# Mutating a helical minibinder against a cytidyltransferase-like protein

An isoleucine on a loop stands out in this binding site, offering a hydrophobic side chain for a binder's helices to close around. It belongs to the target, a cytidyltransferase-like domain-containing protein from Sulfitobacter, whose sequence here may cover just one domain. The binder was a 74-residue minibinder. All complexes were modeled, and every binding outcome was predicted from them rather than measured.

Target sequence: MIGHVPCRVVLTYGVFDDIGPQNSARLRHLGHLGRELIVGCATDALCLRSGIHCALPYHQRRAMLERSRFVSRVIAQECWDQLRTDIVNYNVGALALGDVPAFVELQGLGDIVQLLEMPEAAAEFSCAQTRLAS

Starting binder: SRMRRFLRQAIPWLEKWASELIARGNPAAEDILRRLRELEREAERAGDDEEAQERIFERILEALDELEEAAEQQ

Predicted starting complex, target first:
């Protein structure tokens, strides 16, 4: 089952370098899965290390997220290592990850959070991040 | 500039979304599309004028919120 499990806090990460119905649909979907949606917005440094060329600097990408009616809080994603710390610090009950770089260790996460399925619009990291795992 | 490139990409994406809502029978999106087309013309006139770009960016965020609201009513 696969269906929704109500939780207080949902966490997702992303670059959010653009505006469009796919990003809005993703945020709307996630915002309905819990009482709060926290979005970790990739910093410019993380994008650079990941081989992602951002059209907008972090502060503008963050500003777009902060205006979204579906987003309760924006935090900075500076690295993938912060994932488990963010889960603890924000009492995350459910985690929605799109494409995740291969080096990110996901084993055991299902023991501490519910792992949620992402809409298709969450492919931002997959194309660029295969090089980072090397 | 990076903002200029963003505006050239974002505004047409939002216009396409508004058009899709119109095609599905959402009349509120007609006014949104009209405003987006004006913003597109303003963005072309602004070029690399940073103050004008910031004002347009804020109005694009307002249009995005309205599109999200309109889409929920479908």
């Amino acid at each position: 089952m696969i269906g929704h499990v109500p939780c207080r806090v949902v966490l997702t990460y992303g670059v959010f370098d653009d505006i469009g119905p796919q990003n809005s649909a993703r945020l709307r979907h996630l915002g309905h899965l819990g009482r709060e949606l926290i979005v970790g917005c990739a910093t410019d440094a993380l994008c650079l290390r990941s081989g992602i060329h951002c059209a907008l600097p972090y502060h503008q990408r963050r500003a777009m997220l902060e205006r979204s009616r579906f987003v309760s809080r924006v935090i900075a994603q500076e690295c993938w290592d912060q994932l488990r710390t963010d889960i603890v610090n924000y009492n995350v009950g459910a985690l929605a990850l799109g494409d995740v770089p291969a080096f990110v260790e996901l084993q055991g996460l299902g023991d501490i959070v519910q792992l949620l399925e992402m809409p298709e619009a969450a492919a931002e990291f997959s194309c660029a991040q295969t090089r980072l795992a090397s | 500039s990076r903002m200029r490139r963003f505006l050239r990409q974002a505004i047409p994406w939002l216009e396409k979304w508004a058009s899709e809502l119109i095609a599905r029978g959402n009349p509120a999106a007609e006014d949104i599309l009209r405003r987006l087309r004006e913003l597109e013309r303003e963005a072309e006139r602004a070029g690399d004028d940073e103050e004008a770009q910031e004002r347009i960016f804020e109005r694009i965020l307002e249009a995005l919120d309205e599109l999200e609201e309109a889409a929920e009513q479908q």

The starting binder met the target with helices 1 and 3. Its F6, L14 and L64 gathered around that isoleucine, I19, while its F57 and L61 lay along the target helix bearing Q60, M64 and R67. The end of binder helix 3 reached the target's R69 and F70. Each step was made from, and compared with, the best design so far, called the reference. Mutations always refer to the binder.

## Step 1: Q9H and L14I

Both mutations fell in helix 1, where Q9 had no steady partner and L14 rested against target I19. Predicted affinity was lower, and the starting design remained the reference.

The variant could not be placed on the target with confidence, so its contacts offered no explanation. Isoleucine branches close to the backbone and may have fitted the helix less well, but its effect could not be separated from the histidine's.

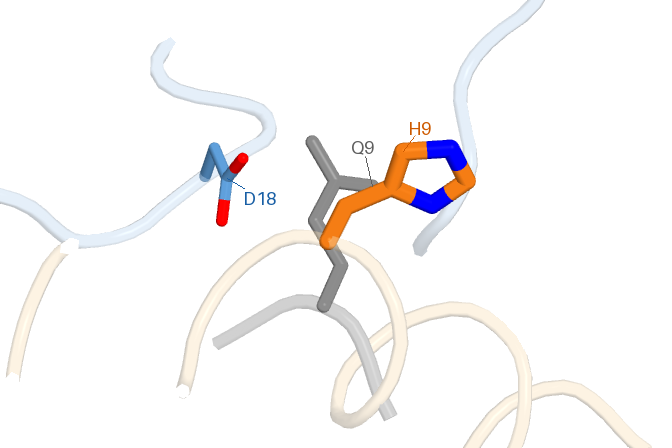
Q9H near target D18, with the variant laid onto the earlier pose, the old side chain in gray, the new one in orange and the target residue in blue. Throughout, dashed lines are the polar contacts of just the one model drawn; only those that persist from model to model count as bonds in the text.

## Step 2: Q9R

The same glutamine, which had no lasting contact with the target, became arginine. This variant was expected to be a stronger binder and became the reference.

R9 only grazed target A55, and binder E68 stopped packing against target S24. These contacts do not explain the gain, although a long, positive side chain may have benefited from the target's acidic D18 nearby.

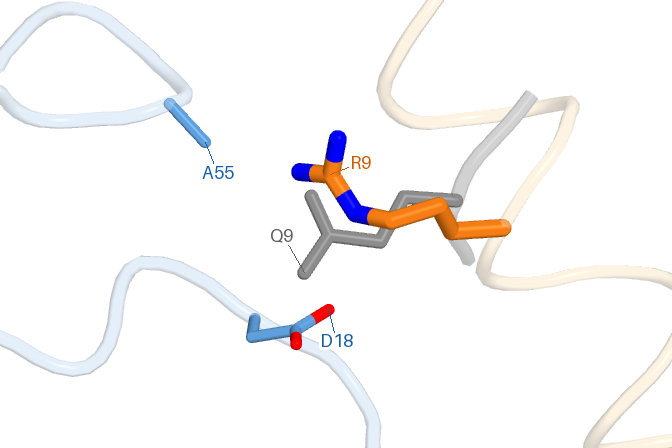
Q9R with target D18 and A55.

## Step 3: I60V and E68Y

In helix 3, I60 had brushed target I19, while E68 had hydrogen-bonded to target S24, formed a salt bridge with R28 and leaned on F70. Predicted affinity was much higher, and both mutations were carried forward.

V60 stayed at the fringe of I19. Y68 lay across the target's R67, S68, R69 and F70 and hydrogen-bonded to S68. Binder L64 gained contact with target R67, and binder E72 formed a salt bridge with R69 as E69 let go of it. A broad ring with a polar tip plausibly suited this stretch, though the tyrosine was not introduced alone.

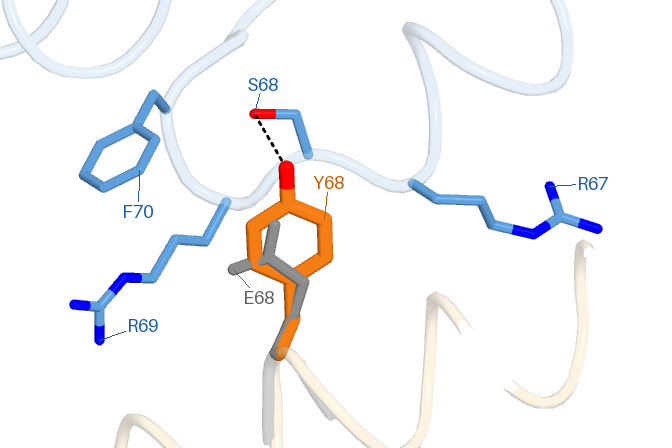
E68Y with target R67, S68, R69 and F70, with the old binder laid onto the new pose.

## Step 4: Y68L

Leucine replaced the tyrosine that spanned target R67 through F70. The result was expected to be a much weaker binder, so Y68 stayed.

L68 reached only R67. The salt bridge from binder E72 to target R69 also disappeared, as did the contact of binder L61 with target A63. In this pose, hydrophobicity alone apparently could not stand in for the tyrosine's reach and hydroxyl group.

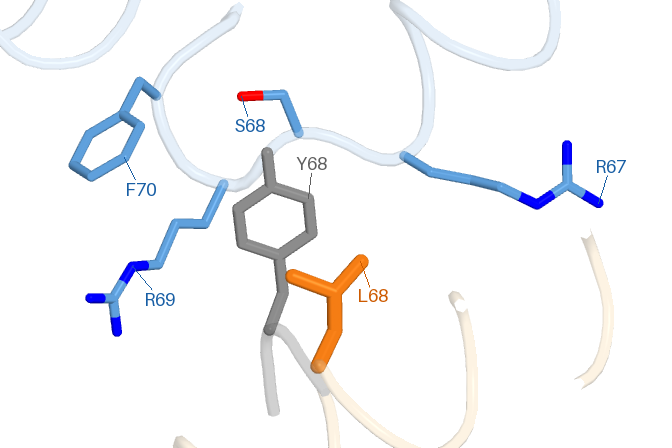
Y68L with target R67, S68, R69 and F70.

## Step 5: L61I

L61, midway along helix 3, had sat against target A63, M64 and R67. Exchanging it for its isomer left predicted affinity much lower, and the mutation was dropped.

I61 kept M64 and R67 but missed A63, and binder Y68 lost its contact with target R69. Moving the branch toward the backbone may have disturbed the close fit of the two helices in this particular reference.

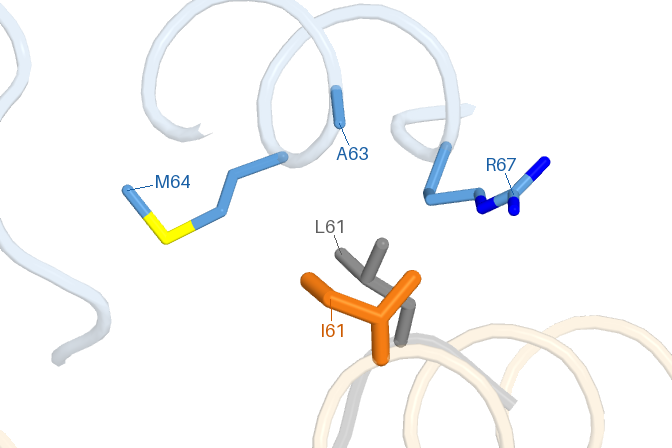
L61I with target A63, M64 and R67.

## Step 6: R2T and F6W

Near the start of helix 1, R2 had touched target H53 and A55 and hydrogen-bonded to the backbone of C54. F6 had nestled among target D18, I19, L56 and M64. The double mutant was expected to be a weaker binder and was not kept.

T2 contacted A55 and bonded to its backbone. W6 bonded to the backbone of target D17 and touched I19, A55, L56 and M64, while binder A10 and L14 gained contact with I19. Losing the arginine's reach may have outweighed these additions, but neither mutation was isolated.

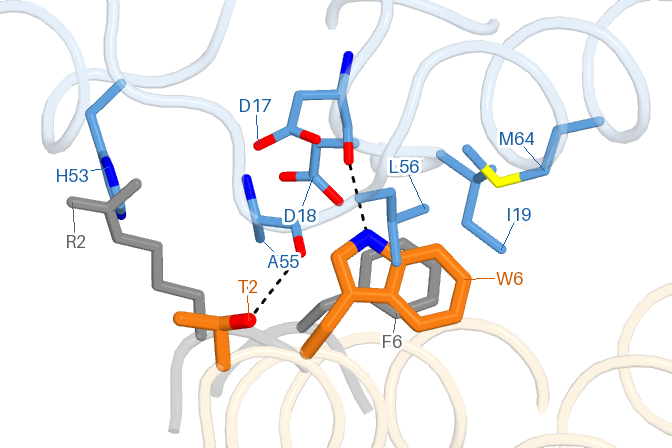
F6W and R2T with target D17, D18, I19, H53, A55, L56 and M64.

## Step 7: R2L, F6M, F57I and A71D

R2 had held the target's H53 to A55 loop, and F6 had occupied the patch around I19 and M64. In helix 3, F57 had covered target Q60 and M64, while A71 had no regular partner. Predicted affinity came out much lower, leaving the reference unchanged.

L2 could not make the side-chain hydrogen bond to C54, and D71 merely skimmed target R69. Neither M6 nor I57 reached M64, with I57 touching L56 instead. Removing both aromatic rings from around that methionine was one plausible cost among several.

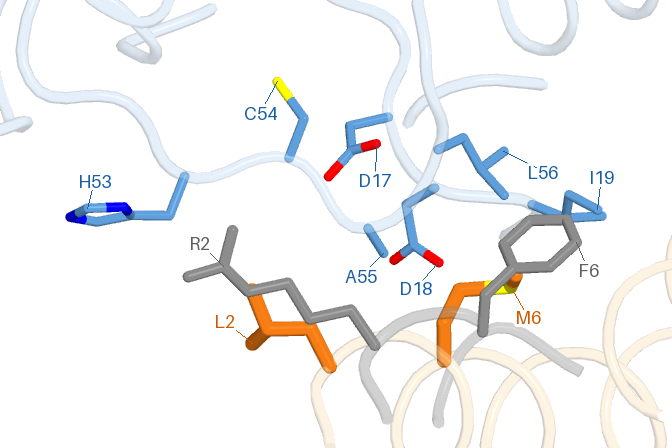
F6M and R2L with target D17 to I19 and H53 to L56.

## Step 8: R2Y, A10F, W13I and E54Y

R2 had bonded to the target's C54 backbone, and W13 had spread over target I19, G20, P21 and S24. A10 and E54 had only glancing contacts, with target I19 and Q60 respectively. This combination was expected to be a much weaker binder and was discarded.

The binder adopted a different pose. Y2 met target L56 and Q60, F10 took over G20 and P21, I13 hardly reached P21, and Y54 lay on A63, M64 and R67. The redistributed bulk may have been incompatible with the earlier fit.

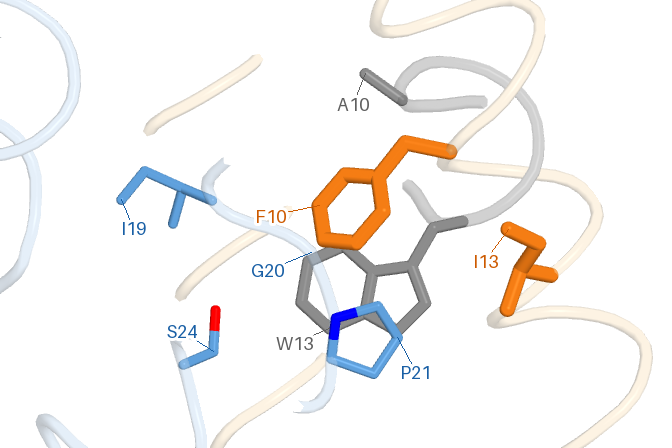
W13I and A10F with target I19, G20, P21 and S24.

## Step 9: F6W, L64N, Y68E and A71E

F6 had contacted target D18, I19, L56 and M64, and binder L64 had touched target I19, M64 and R67. Y68 had covered target R67 through F70, while A71 was free. Predicted affinity was higher, and all four mutations entered the reference.

The pose shifted. W6 hydrogen-bonded to the backbone of target D17 and packed against I19, L56, M64 and F125. N64 stayed on I19 and bonded to the backbone of G20. E68 returned to target S24 and F70, and E71 found no steady partner. Binder R9 gave up a salt bridge it had by then formed with target D18 and settled on F125.

Tryptophan and asparagine can both pack against a loop while bonding to its backbone, which may have compensated for the tyrosine. No single mutation could be credited.

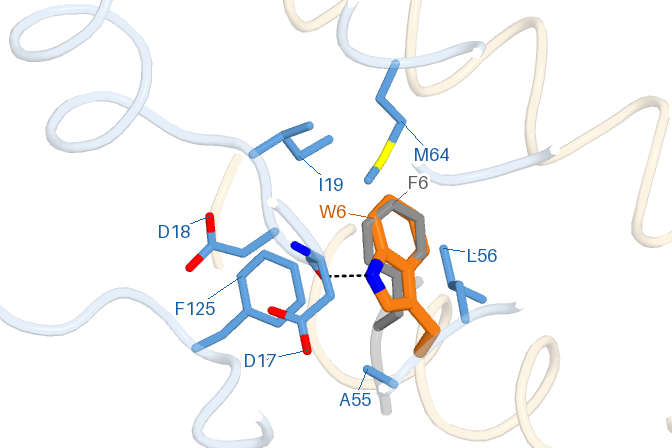
F6W with target D17, D18, I19, A55, L56, M64 and F125.

## Step 10: D31R, E40R, A43L and N64L

D31, E40 and A43 lay in helix 2 without steady target contacts, whereas N64 had touched target I19 and bonded to G20. The variant was expected to be a much weaker binder, and the reference stood.

The new helix 2 residues stayed off the target. L64 kept I19 but lost the backbone bond, and binder W6 and R9 came away from target F125. This suggested a role for asparagine in the shifted pose, although the helix 2 mutations might also have affected the binder's fold or charge.

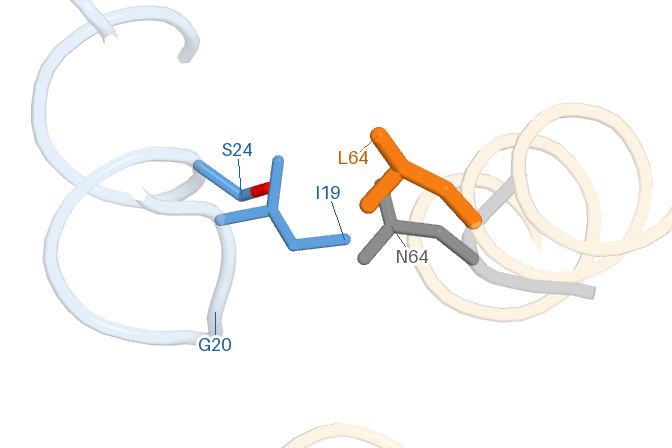
N64L with target I19, G20 and S24.

## Step 11: A10V and E68N

A10 had rested on target F125, and E68 had bonded to target S24 while packing against it and F70. With both replaced, predicted affinity was lower, and neither mutation was retained.

V10 contacted target I19 instead, and binder W6 and R9 also lost F125. N68 preserved the S24 hydrogen bond without the packing. Extra bulk at position 10 may have displaced F125, or the shorter residue at 68 may have left F70 poorly covered.

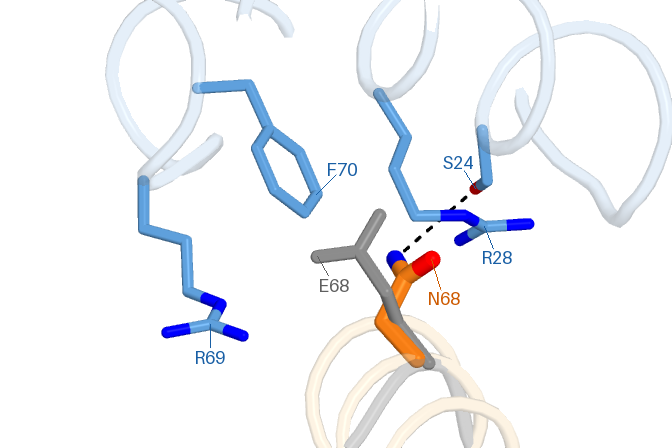
E68N with target S24, R28, R69 and F70.

## Step 12: M3F, A10I, W13F and L61R

M3 had touched target L56 and Q60, A10 and W13 had shared F125, and W13 had also bonded to E124. L61 had sat among target I19, M64 and R67. A much weaker binder was predicted, and the set was rejected.

No reliable pose emerged, so the cause remained open. Placing a charged arginine against hydrophobic I19 and M64 was one chemically reasonable suspect.

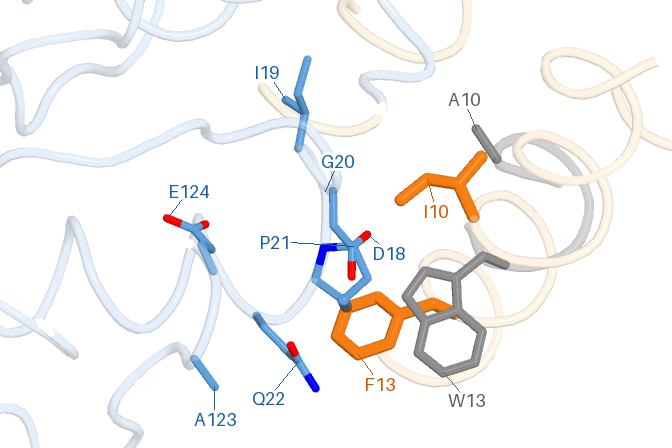
W13F and A10I with target D18 to Q22, A123 and E124.

## Step 13: E72G

E72, near the end of helix 3, had formed a salt bridge with target R69. Predicted affinity was essentially unchanged with glycine there, and the reference kept E72.

G72 made no steady contact. The bridge probably contributed little, as is common for charge pairs exposed to water at an interface's edge.

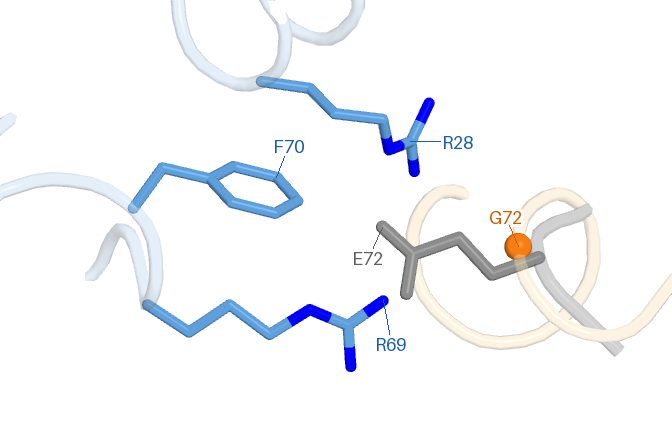
E72G with target R28, R69 and F70.

## Step 14: M3W

Tryptophan replaced the helix 1 methionine that lay against target L56 and Q60. This design was expected to be a weaker binder, so M3 remained.

W3 retained Q60 but lost L56. A flexible methionine could presumably reach that leucine in a way the large, rigid ring could not.

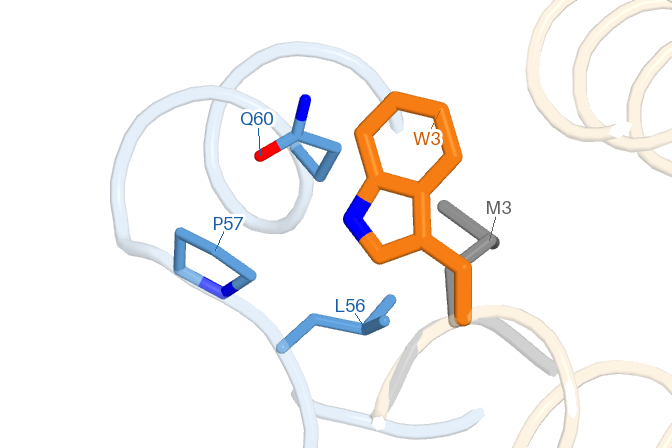
M3W with target L56, P57 and Q60.

## Step 15: F57T

F57 had extended from helix 3 onto target L56, Q60 and M64. Threonine left predicted affinity about the same and was not adopted.

T57 kept L56 and Q60 but lost M64. Binder R2 traded target C54 and P57 for H53 and A55, hydrogen-bonding to H53. The ring seemed dispensable here, perhaps because binder W6 and L61 still covered M64.

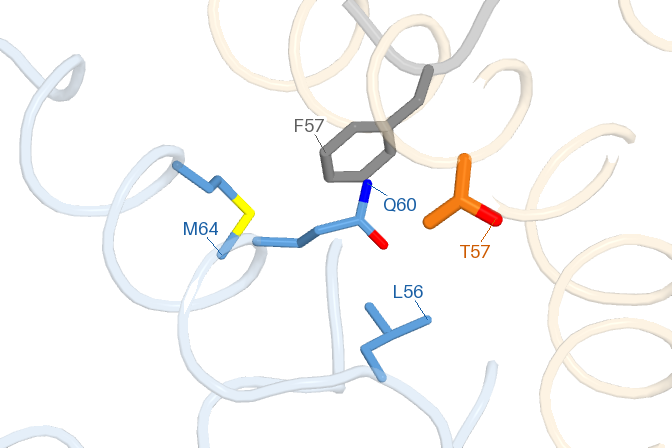
F57T with target L56, Q60 and M64.

## Step 16: W13R and E50P

W13 had bonded to target E124 and packed against it and F125, while E50 in helix 3 had no steady contact. The variant was expected to bind about as well as the reference, which stayed in place.

R13 formed a salt bridge with target D18, bonded to the I19 backbone and touched P21. P50 remained off the target. Binder W6, R9 and A10 all lost F125, so the arginine's new polar contacts may have offset that packing.

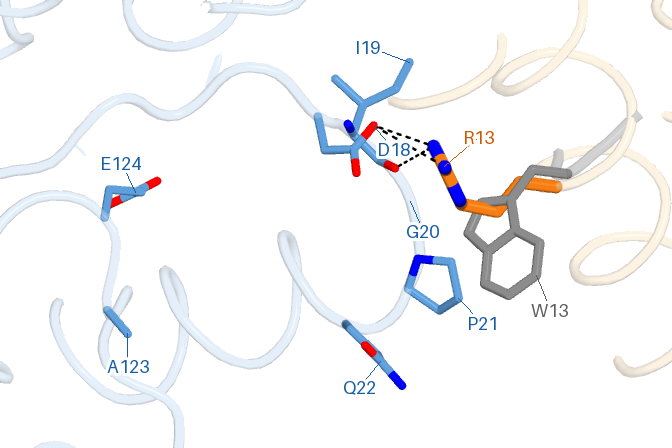
W13R with target D18 to Q22, A123 and E124.

## Step 17: R9Y, L61I, D65L and E69Q

R9 had leaned on target F125, and L61 on I19, M64 and R67. D65 had formed a salt bridge with target R67, and E69 had just reached R69. Predicted affinity hardly moved, and nothing was carried forward.

Y9 kept F125, I61 kept M64 and R67, and Q69 had no steady partner. L65 packed against R67, which gained a salt bridge from binder E58. L61I had been very costly in step 5, so either the shifted pose tolerated it or the accompanying mutations compensated.

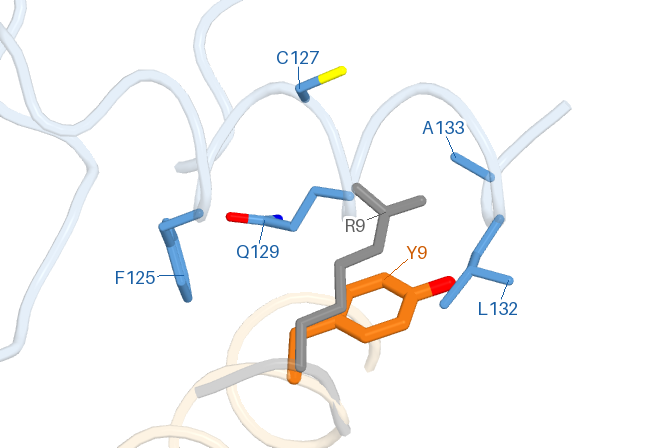
R9Y with target F125, C127, Q129, L132 and A133.

## Step 18: E68L

E68 had hydrogen-bonded to target S24 and rested against S24 and F70. The leucine variant was expected to be neither stronger nor weaker to any notable degree, and E68 was retained.

L68 preserved the packing without the hydrogen bond, while binder W13 switched its bond from target E124 to the I19 backbone. The S24 bond therefore looked replaceable. Unlike in step 4, leucine was not displacing a broadly engaged tyrosine.

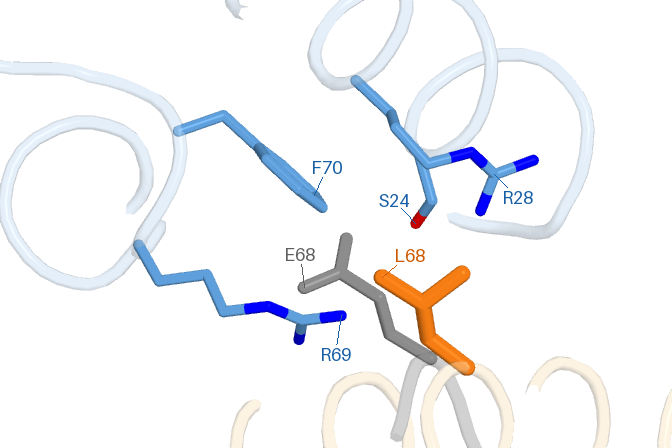
E68L with target S24, R28, R69 and F70.

## Step 19: E68V

The same glutamate, lying on target S24 and F70, became valine. Predicted affinity stayed about level, and the reference did not change.

V68 touched only F70, while binder E58 and E69 gained salt bridges with target R67 and R69 respectively. Contact with F70 may have sufficed in this pose, possibly helped by those bridges.

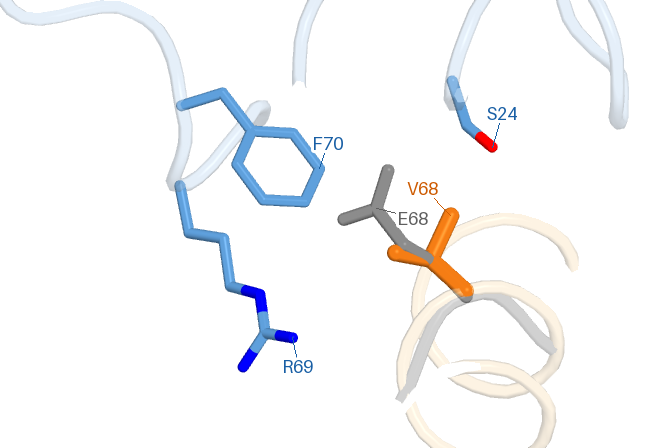
E68V with target S24, R69 and F70.

## The final design

The best design overall came from step 9. It carried F6W, Q9R, I60V, L64N and A71E, with position 68 back at its original glutamate. It was expected to be a much stronger binder than the starting design, and its interface was modeled with confidence.

Final binder: SRMRRWLRRAIPWLEKWASELIARGNPAAEDILRRLRELEREAERAGDDEEAQERIFERVLEANDELEEAEEQQ

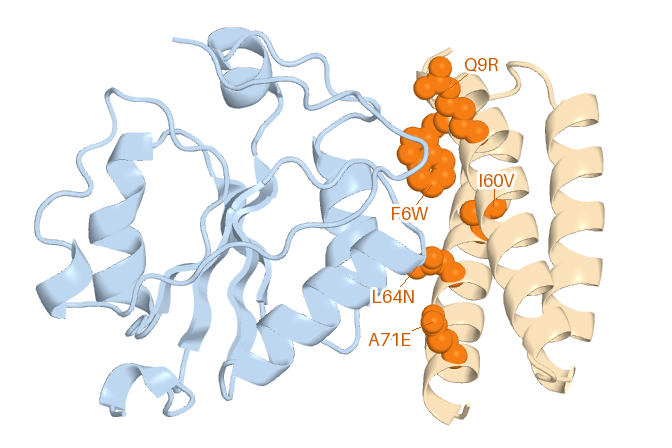
The whole final complex, with the target in pale blue, the binder in pale orange and the side chains that differ from the start as orange spheres.

## What this target wants from a binder

The predictions favored hydrophobic cover over target I19, L56 and M64, supplied by binder M3, W6, L14, F57 and L61. Flexible methionine did better than tryptophan at position 3, leucine was the safer choice at 61, and 57 tolerated threonine. The favored design also hydrogen-bonded to the target backbone on either side of I19, through W6 and N64. Those two arrived together, and tryptophan at 6 had not helped when paired with R2T.

Along helix 1, the models favored arginine over glutamine at 9. Every variant that replaced R2 or enlarged A10 had lower predicted affinity, though always alongside other mutations. Position 13 accommodated tryptophan or arginine, both large hydrogen-bond donors, and W17 covered target G20 and P21.

Position 68 depended on the pose. Tyrosine was strongly preferred to leucine when it lay across target R67 to F70, whereas glutamate, leucine and valine were comparable after the shift, each touching F70. The peripheral salt bridge from binder E72 was dispensable. The predictions argued against adding bulk at position 3, and against combinations that stripped the rings from both 6 and 57, removed the backbone bond at 64, or put a charge at 61.